# Side-chain preferences of a minibinder against a RusA family nuclease

A leucine on one of the target's helices offers a hydrophobic foothold, in a site that extends across strands to charged loops. The target is a RusA family crossover junction endodeoxyribonuclease from Neisseriaceae, and its partner here is an 88-residue minibinder. All structures and effects on binding described below come from computational prediction rather than laboratory measurement.

Target sequence: MILLPYPISTNRYWRTFRGMTVVSKEAKAYKEQVAQIAQLSGCIKHNGDVSIDITLYPKRNKDGSPNAKVMDLDNCLKVVLDALQGVAYDNDKQIKRINARYGQEPKDGGAVFVVIEAFQAV

Starting binder sequence: SLTPELSEDFKLLNLFFFDFSDRVGSKKFLTASDKELRKYYNKVLKFYAPKMTKKLFRMAEKIFKEKVKDRIPYSEFLKIFIKVFAQQ

The two are predicted to dock like this:
């Protein structure tokens, strides 16, 4: 179980340079932060197949309502799953189940809640 | 490498302040008095108290006094937690 910062946007995570997609400085910082949080949370790298549950909490507006421009779930997955590579698993082929949802209650600055478990086929 | 006790302390403290932020809610987090925020802090703390060491209680109190009073977003709390626990 890992509580992560709200992801940076995919456009800030991967930038275009001379027609090539490259990992930004902001992405490297987010990946480092994810790795440190996972280590502090006792996350063990999985050698086998995994199941991943992700909950994306919207940012909280000044009036307390959820921010309507919350990141799309698929963009959240792209960033979070990339940041967990080399931390929770080495190869994205190990991921056999993904469940992603929005959290209903907004959080200050947003958040991502991640649960990673060994995948048991039936 | 982190000890199992330090890892458990980090998880508990992280969950505690995440739940505190959720319990206070958006409107009250921005507008509540320090005394009212203390009441929410104490309510959440009762739920976590059986699992917390004396050291962890002191860390939570220090964090509450220094950072929660400034209405710091949860994402900024994570940066503080990383610094505090990485230095252990």

In the starting model, binder Leu2, Phe10 and Phe85 gather around that leucine, target Leu40, while binder Phe18 rests against the strands.

## The fifth helix and the strand-facing surface

Engineered into the starting design, F29M+F85I is predicted to loosen binding. Binder Phe29 only grazes target Asp108, whereas Phe85, in the fifth helix, lies against target Leu40. Isoleucine may cover that leucine less well, but the variant has no reliable pose to confirm this.

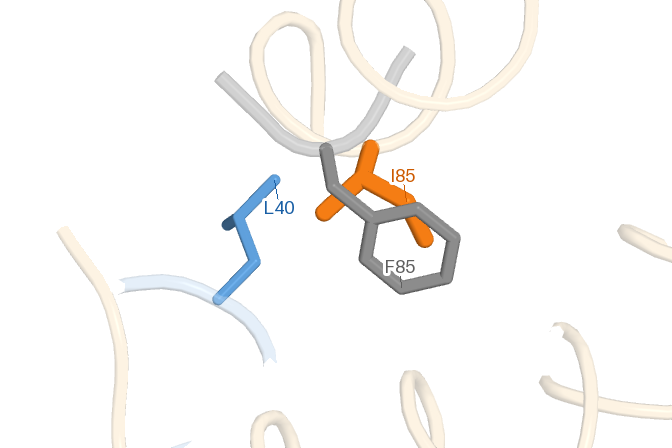
Binder edit F85I beside target Leu40, with the old side chain gray, the new one orange and the target blue. The close-ups each come from a single predicted structure, whose polar contacts are dashed; some don't hold up in repeat predictions, and the text doesn't count them.

The M52F+I82L form is expected to grip the target far less tightly than the start. Binder loop residue Met52 has no stable target contact, while Ile82 nestles against target Gln33, Gln36 and Ile37. The new arrangement is uncertain, and neither edit can be blamed alone.

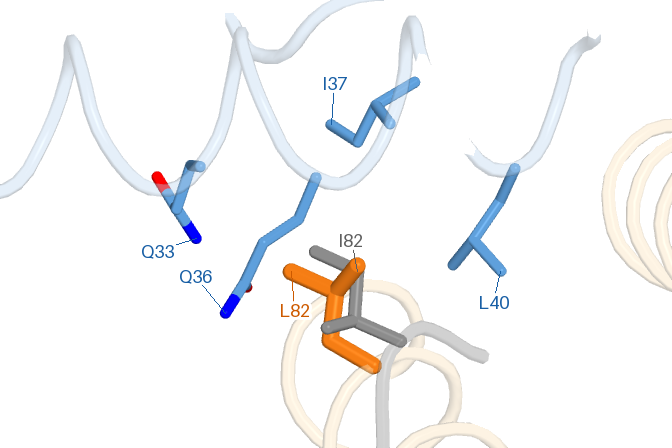
I82L beside target Gln33, Gln36, Ile37 and Leu40.

With N14H+F18L, predicted binding is weaker than at the start. In the binder's first helix, Asn14 brushes target Leu3, and Phe18 spans target Leu3, Tyr57, Lys107 and Ala111. Leucine may be too small to replace the ring, although its contacts are unresolved.

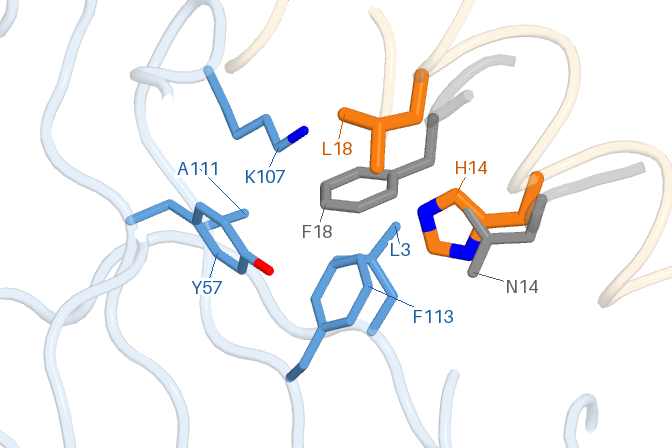
N14H+F18L near target Leu3, Tyr57, Lys107 and Ala111.

Introducing N14F+I82T into the start greatly loosens modelled binding and leaves no dependable pose. Threonine puts a hydroxyl where binder Ile82 meets hydrophobic target Ile37, while phenylalanine adds bulk near target Leu3. Either could be costly.

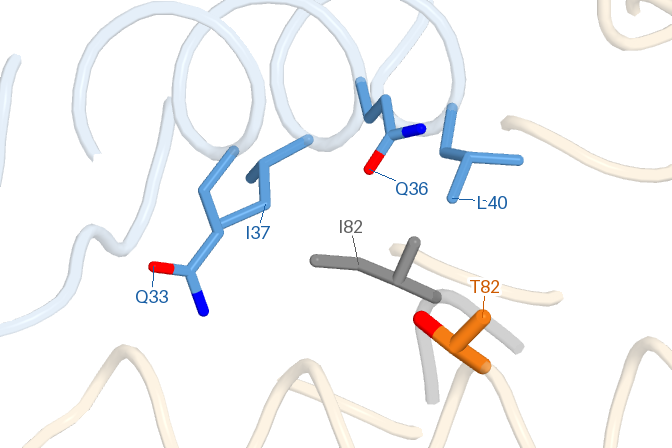
I82T overlaid on the earlier pose, near target Gln33, Gln36 and Ile37.

## The second helix and the loop before the fifth

The S26Q+Y74F variant has a weaker computed grip than the start. Originally, binder Ser26 sits against target Arg60, and binder Tyr74 against target Leu3. Lengthening the former or removing the latter's hydroxyl might disturb the fit, but the new geometry is unclear.

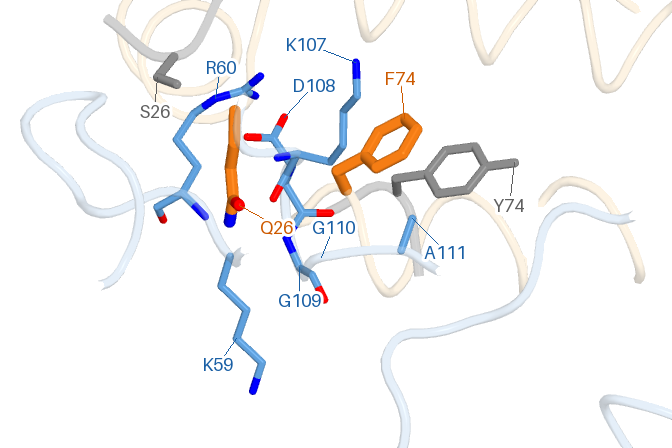
S26Q+Y74F overlaid on the earlier pose, near target Arg60, Lys107 and Asp108.

A binder carrying N14D+Y74L is predicted to bind more weakly than the start. Both original residues lie by target Leu3, which may be poorly served by an added charge or a lost aromatic ring. No trustworthy pose separates these possibilities.

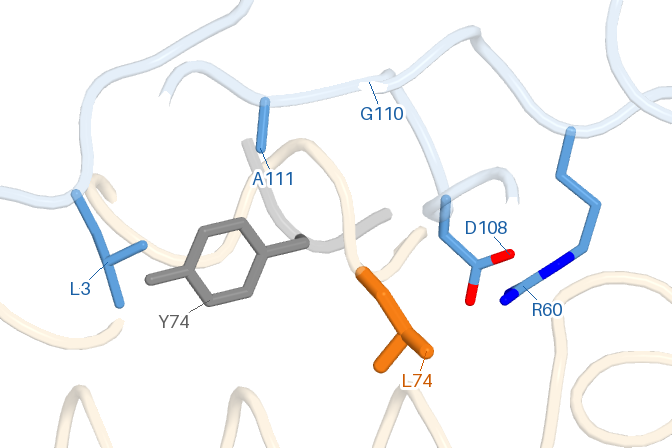
Y74L overlaid on the earlier pose, near target Leu3, Arg60 and Asp108.

Built into the start, F29Y+P73F is expected to loosen binding sharply. Binder Pro73 rests on target Asp108, which binder Phe29 also skims. Proline restricts backbone motion, so replacing it could reshape the loop, though the variant cannot be placed with confidence.

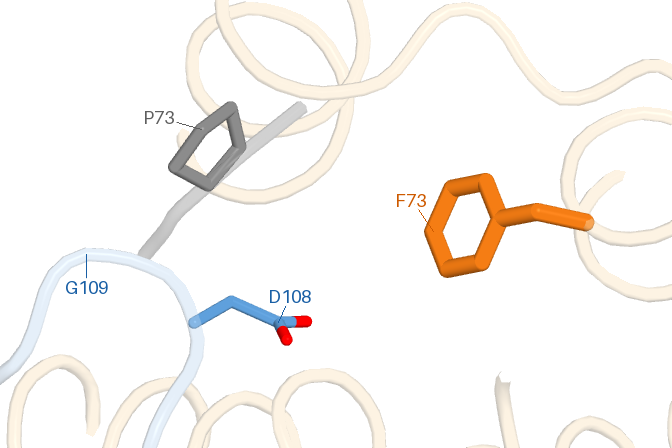
P73F overlaid on the earlier pose, beside target Asp108 and Gly109.

## Along the first helix

The K11L+N14D form holds the target far less tightly than the start in the prediction. Binder Lys11 originally leans on target Ser41. Removing its positive charge and adding a negative one a turn away may unsettle this face, but the resulting contacts are unknown.

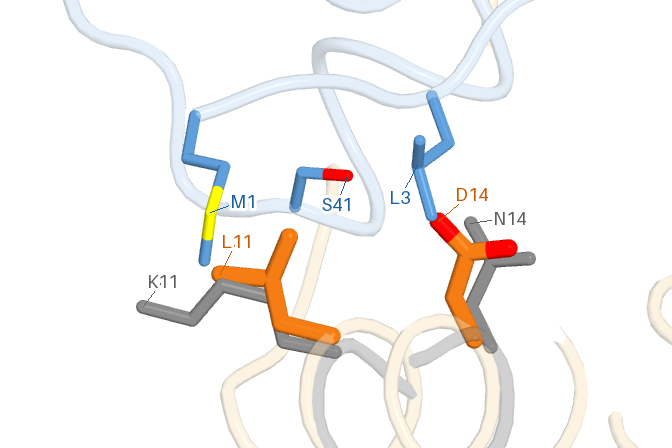
K11L+N14D overlaid on the earlier pose, near target Met1, Leu3 and Ser41.

For S7D+N14R, computed binding is much weaker than at the start, with no settled pose. Binder Ser7 hydrogen-bonds to the backbone of target Leu40 and Gly42. Charged aspartate cannot donate a hydrogen bond as serine does, and arginine could crowd target Leu3.

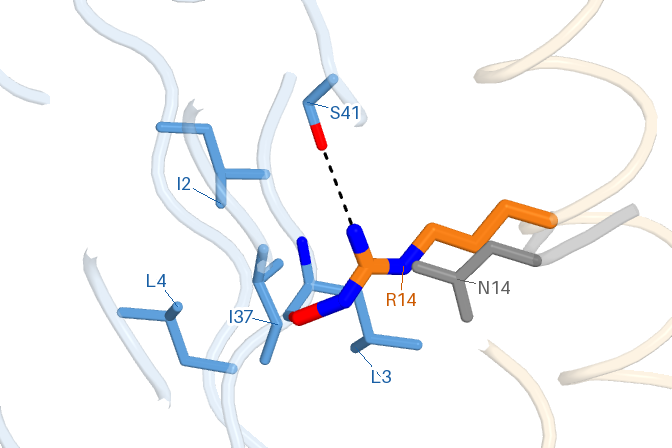
N14R near target Leu3, Ile37 and Ser41.

Adding D22W+F29M to the start is predicted to weaken binding greatly. Binder Asp22 forms a salt bridge with target Lys107, despite the nearby negative charge of target Glu105. Tryptophan removes both attraction and repulsion, and may be too bulky, although its placement is uncertain and F29M could contribute.

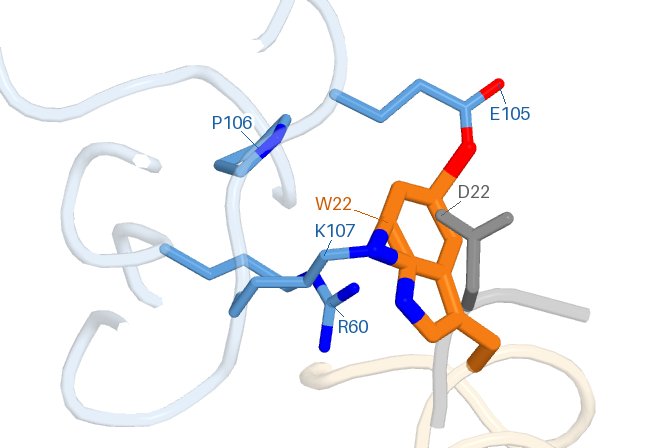
D22W beside target Arg60, Glu105 and Lys107.

The F10L+N14T variant has a far looser modelled grip than the start. Binder Phe10 covers target Ile37 and Leu40, and leucine may leave a gap there. Without a credible pose, this remains an inference, inseparable from the change at binder Asn14.

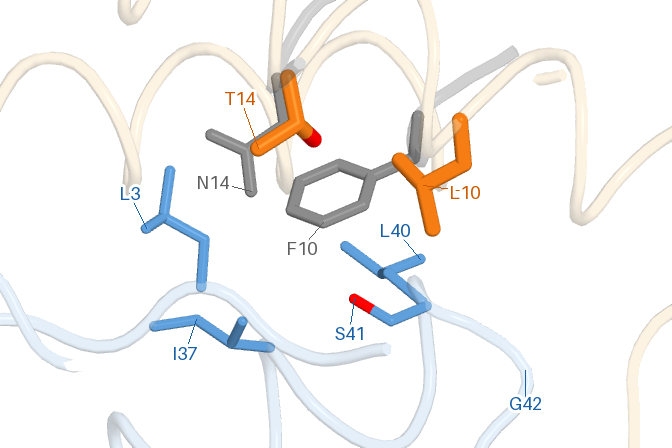
F10L+N14T near target Leu3, Ile37 and Leu40.

## The fourth and fifth helices

With K67F+I82L, the binder is predicted to bind far more strongly than the start, and both edits are carried forward. The pose shifts: binder Leu82 meets target Leu40, whereas Ile82 lay against target Gln33, Gln36 and Ile37. Binder position 67, in the fourth helix, makes no lasting target contact before or after.

Elsewhere, binder Leu15 moves from target Met1 to Phe113, and binder Phe18 leaves target Tyr57. Binder Asp22 loses its salt bridge to target Lys107, while it and the backbone of binder Ser26 gain hydrogen bonds to target Asp108. Pairing two leucines is chemically reasonable, but I82L also appears in the much weaker M52F variant. Its value may therefore depend on its partner edit, or Phe67 may act through the binder's fold.

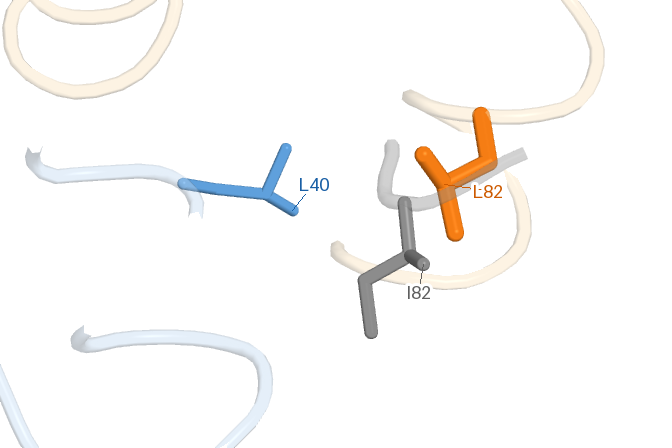
I82L beside target Leu40, with the old binder overlaid on the new pose.

## The first helix against the strands and loops

Engineered into the best design so far, N14I+S21N is expected to loosen binding severely. Binder Asn14 only skims target Leu3 and Ile37, as binder Ser21 does target Asp108. These faint contacts do not explain the loss, and the new ones are unresolved.

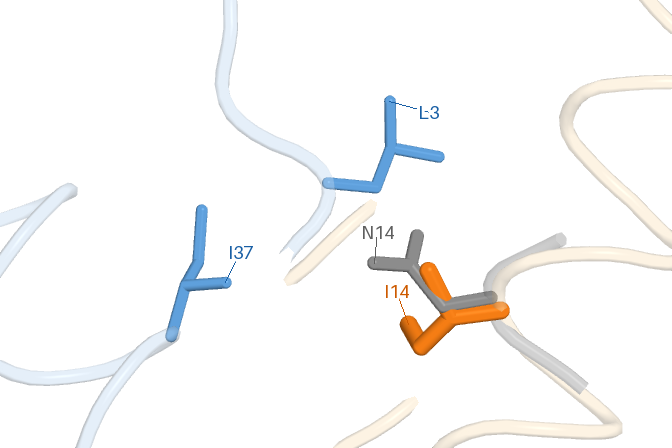
N14I overlaid on the earlier pose, near target Leu3 and Ile37.

The F18H+D22L form is computed to grip far less tightly than the best design so far, and its pose is unreliable. Binder Phe18 lies against target Leu3, Lys107 and Ala111. Binder Asp22 now forms a salt bridge with target Arg60 and a hydrogen bond to the target Asp108 backbone. Making the hydrophobic position more polar and the polar one hydrophobic plausibly mismatches both surfaces.

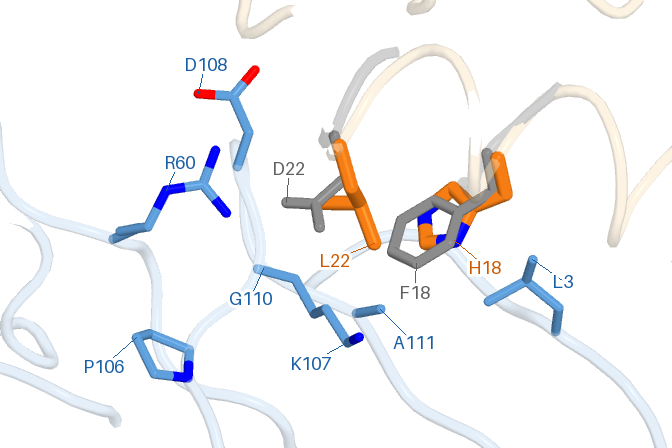
F18H+D22L overlaid on the earlier pose, near target Leu3, Arg60, Lys107 and Asp108.

For F10V+L15V, predicted binding falls far below that of the best design so far. Binder Phe10 and Leu15 contact target Leu40 and Phe113, respectively. Valine is shorter and less suited to helices, so reach or helix stability may suffer, though no firm pose shows which.

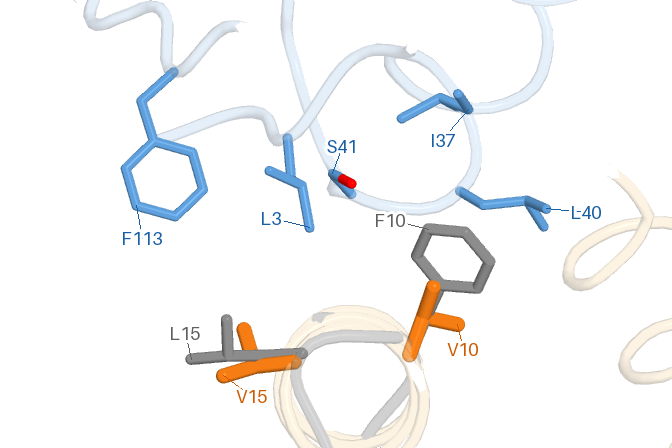
F10V+L15V near target Ile37, Leu40 and Phe113.

## The amino terminus and positions across the interface

Placing L6T+L78Y in the best design so far greatly loosens modelled binding. Binder Leu6 has no persistent target partner, but Leu78 sits against target Gln36 and Leu40. A larger, more polar tyrosine may not fit between the helices, although its position is undetermined.

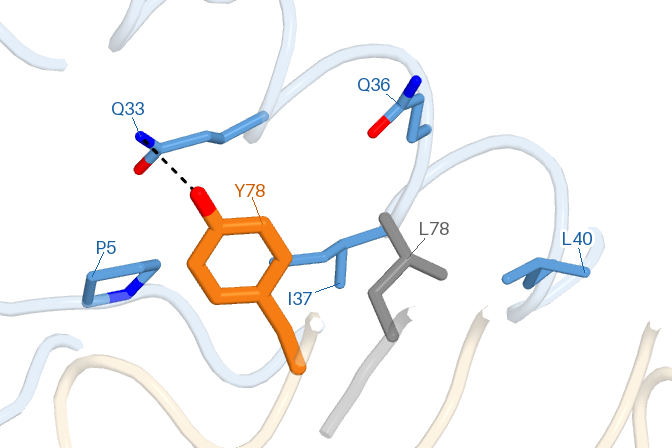
L78Y near target Gln36, Ile37 and Leu40.

The L2I+D22N variant is predicted to grip about as tightly as the best design so far, and is not carried forward. Binder Ile2 keeps the contact with target Leu40. Binder Asn22 loses the salt bridge but retains the hydrogen bonds to target Arg60 and Asp108 and still touches target Lys107. Meanwhile, binder Phe18 reaches target Phe113, and binder Ser7 loses its bond to target Leu40. The charge at position 22 thus seems dispensable, at least in this pairing.

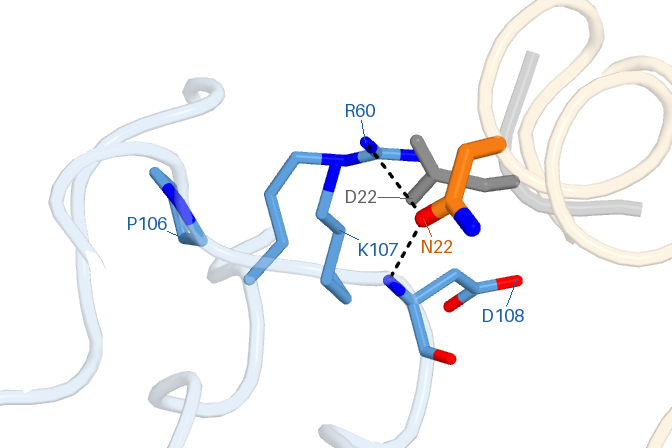
D22N beside target Arg60, Lys107 and Asp108.

With L6E+F29Y, computed binding is stronger than for the best design so far, and both edits are kept. Neither binder position, in the first and second helices respectively, steadily touches the target before or after, so contacts do not explain the gain. Both become more polar, which might suit the binder's own surface.

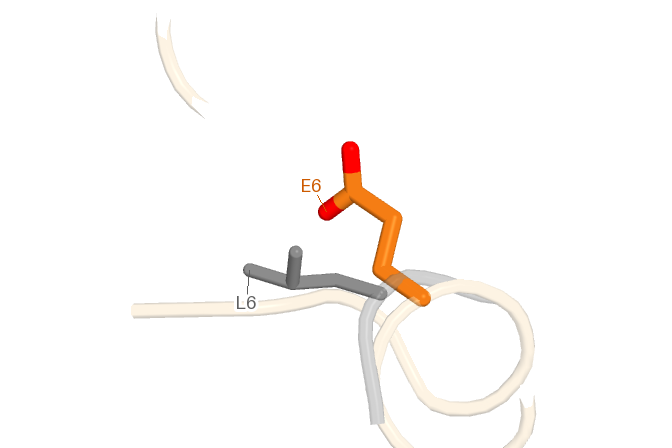
L6E, with no target residue close enough to be drawn.

## What the target asks of a binder

The best design overall carries L6E+F29Y+K67F+I82L. Its interface is modelled with confidence, and its predicted binding is far stronger than that of the start.

Final binder sequence: SLTPEESEDFKLLNLFFFDFSDRVGSKKYLTASDKELRKYYNKVLKFYAPKMTKKLFRMAEKIFKEFVKDRIPYSEFLKIFLKVFAQQ

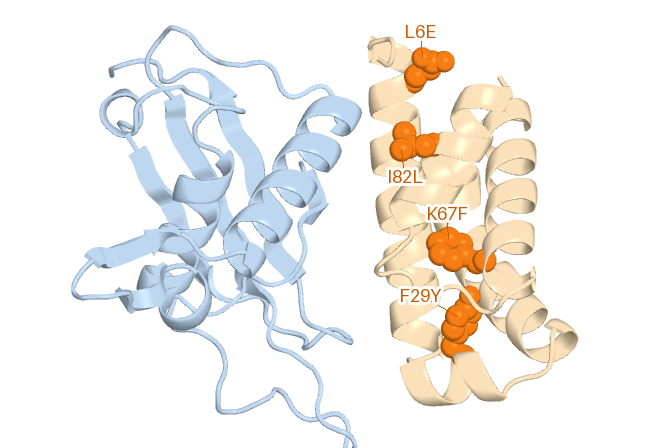
The final complex, with the target pale blue, the binder pale orange and side chains that differ from the start as orange spheres.

The predictions favor hydrophobic cover for the target helix: binder Leu2, Phe10 and Leu82 on target Leu40, and binder Phe77 and Leu78 on target Ile37. Alongside, the small hydroxyl side chain of binder Ser7 bonds to the target backbone, and binder Lys11 rests on target Ser41. Over the strands, they favor binder Leu15 against target Phe113 and a nonpolar ring at binder position 18. The target loops around Arg60 and Asp108 appear to suit a compact hydrogen-bonding residue at binder position 22, either aspartate or asparagine.

The predictions argue against shrinking binder Phe10, Leu15 or Phe18, making position 22 hydrophobic, or putting tyrosine at 78 or threonine at 82. Every variant replacing binder Asn14 also fares worse. Because all edits come in pairs, these preferences remain inferences, and both improved variants suggest that positions without steady target contact deserve attention too.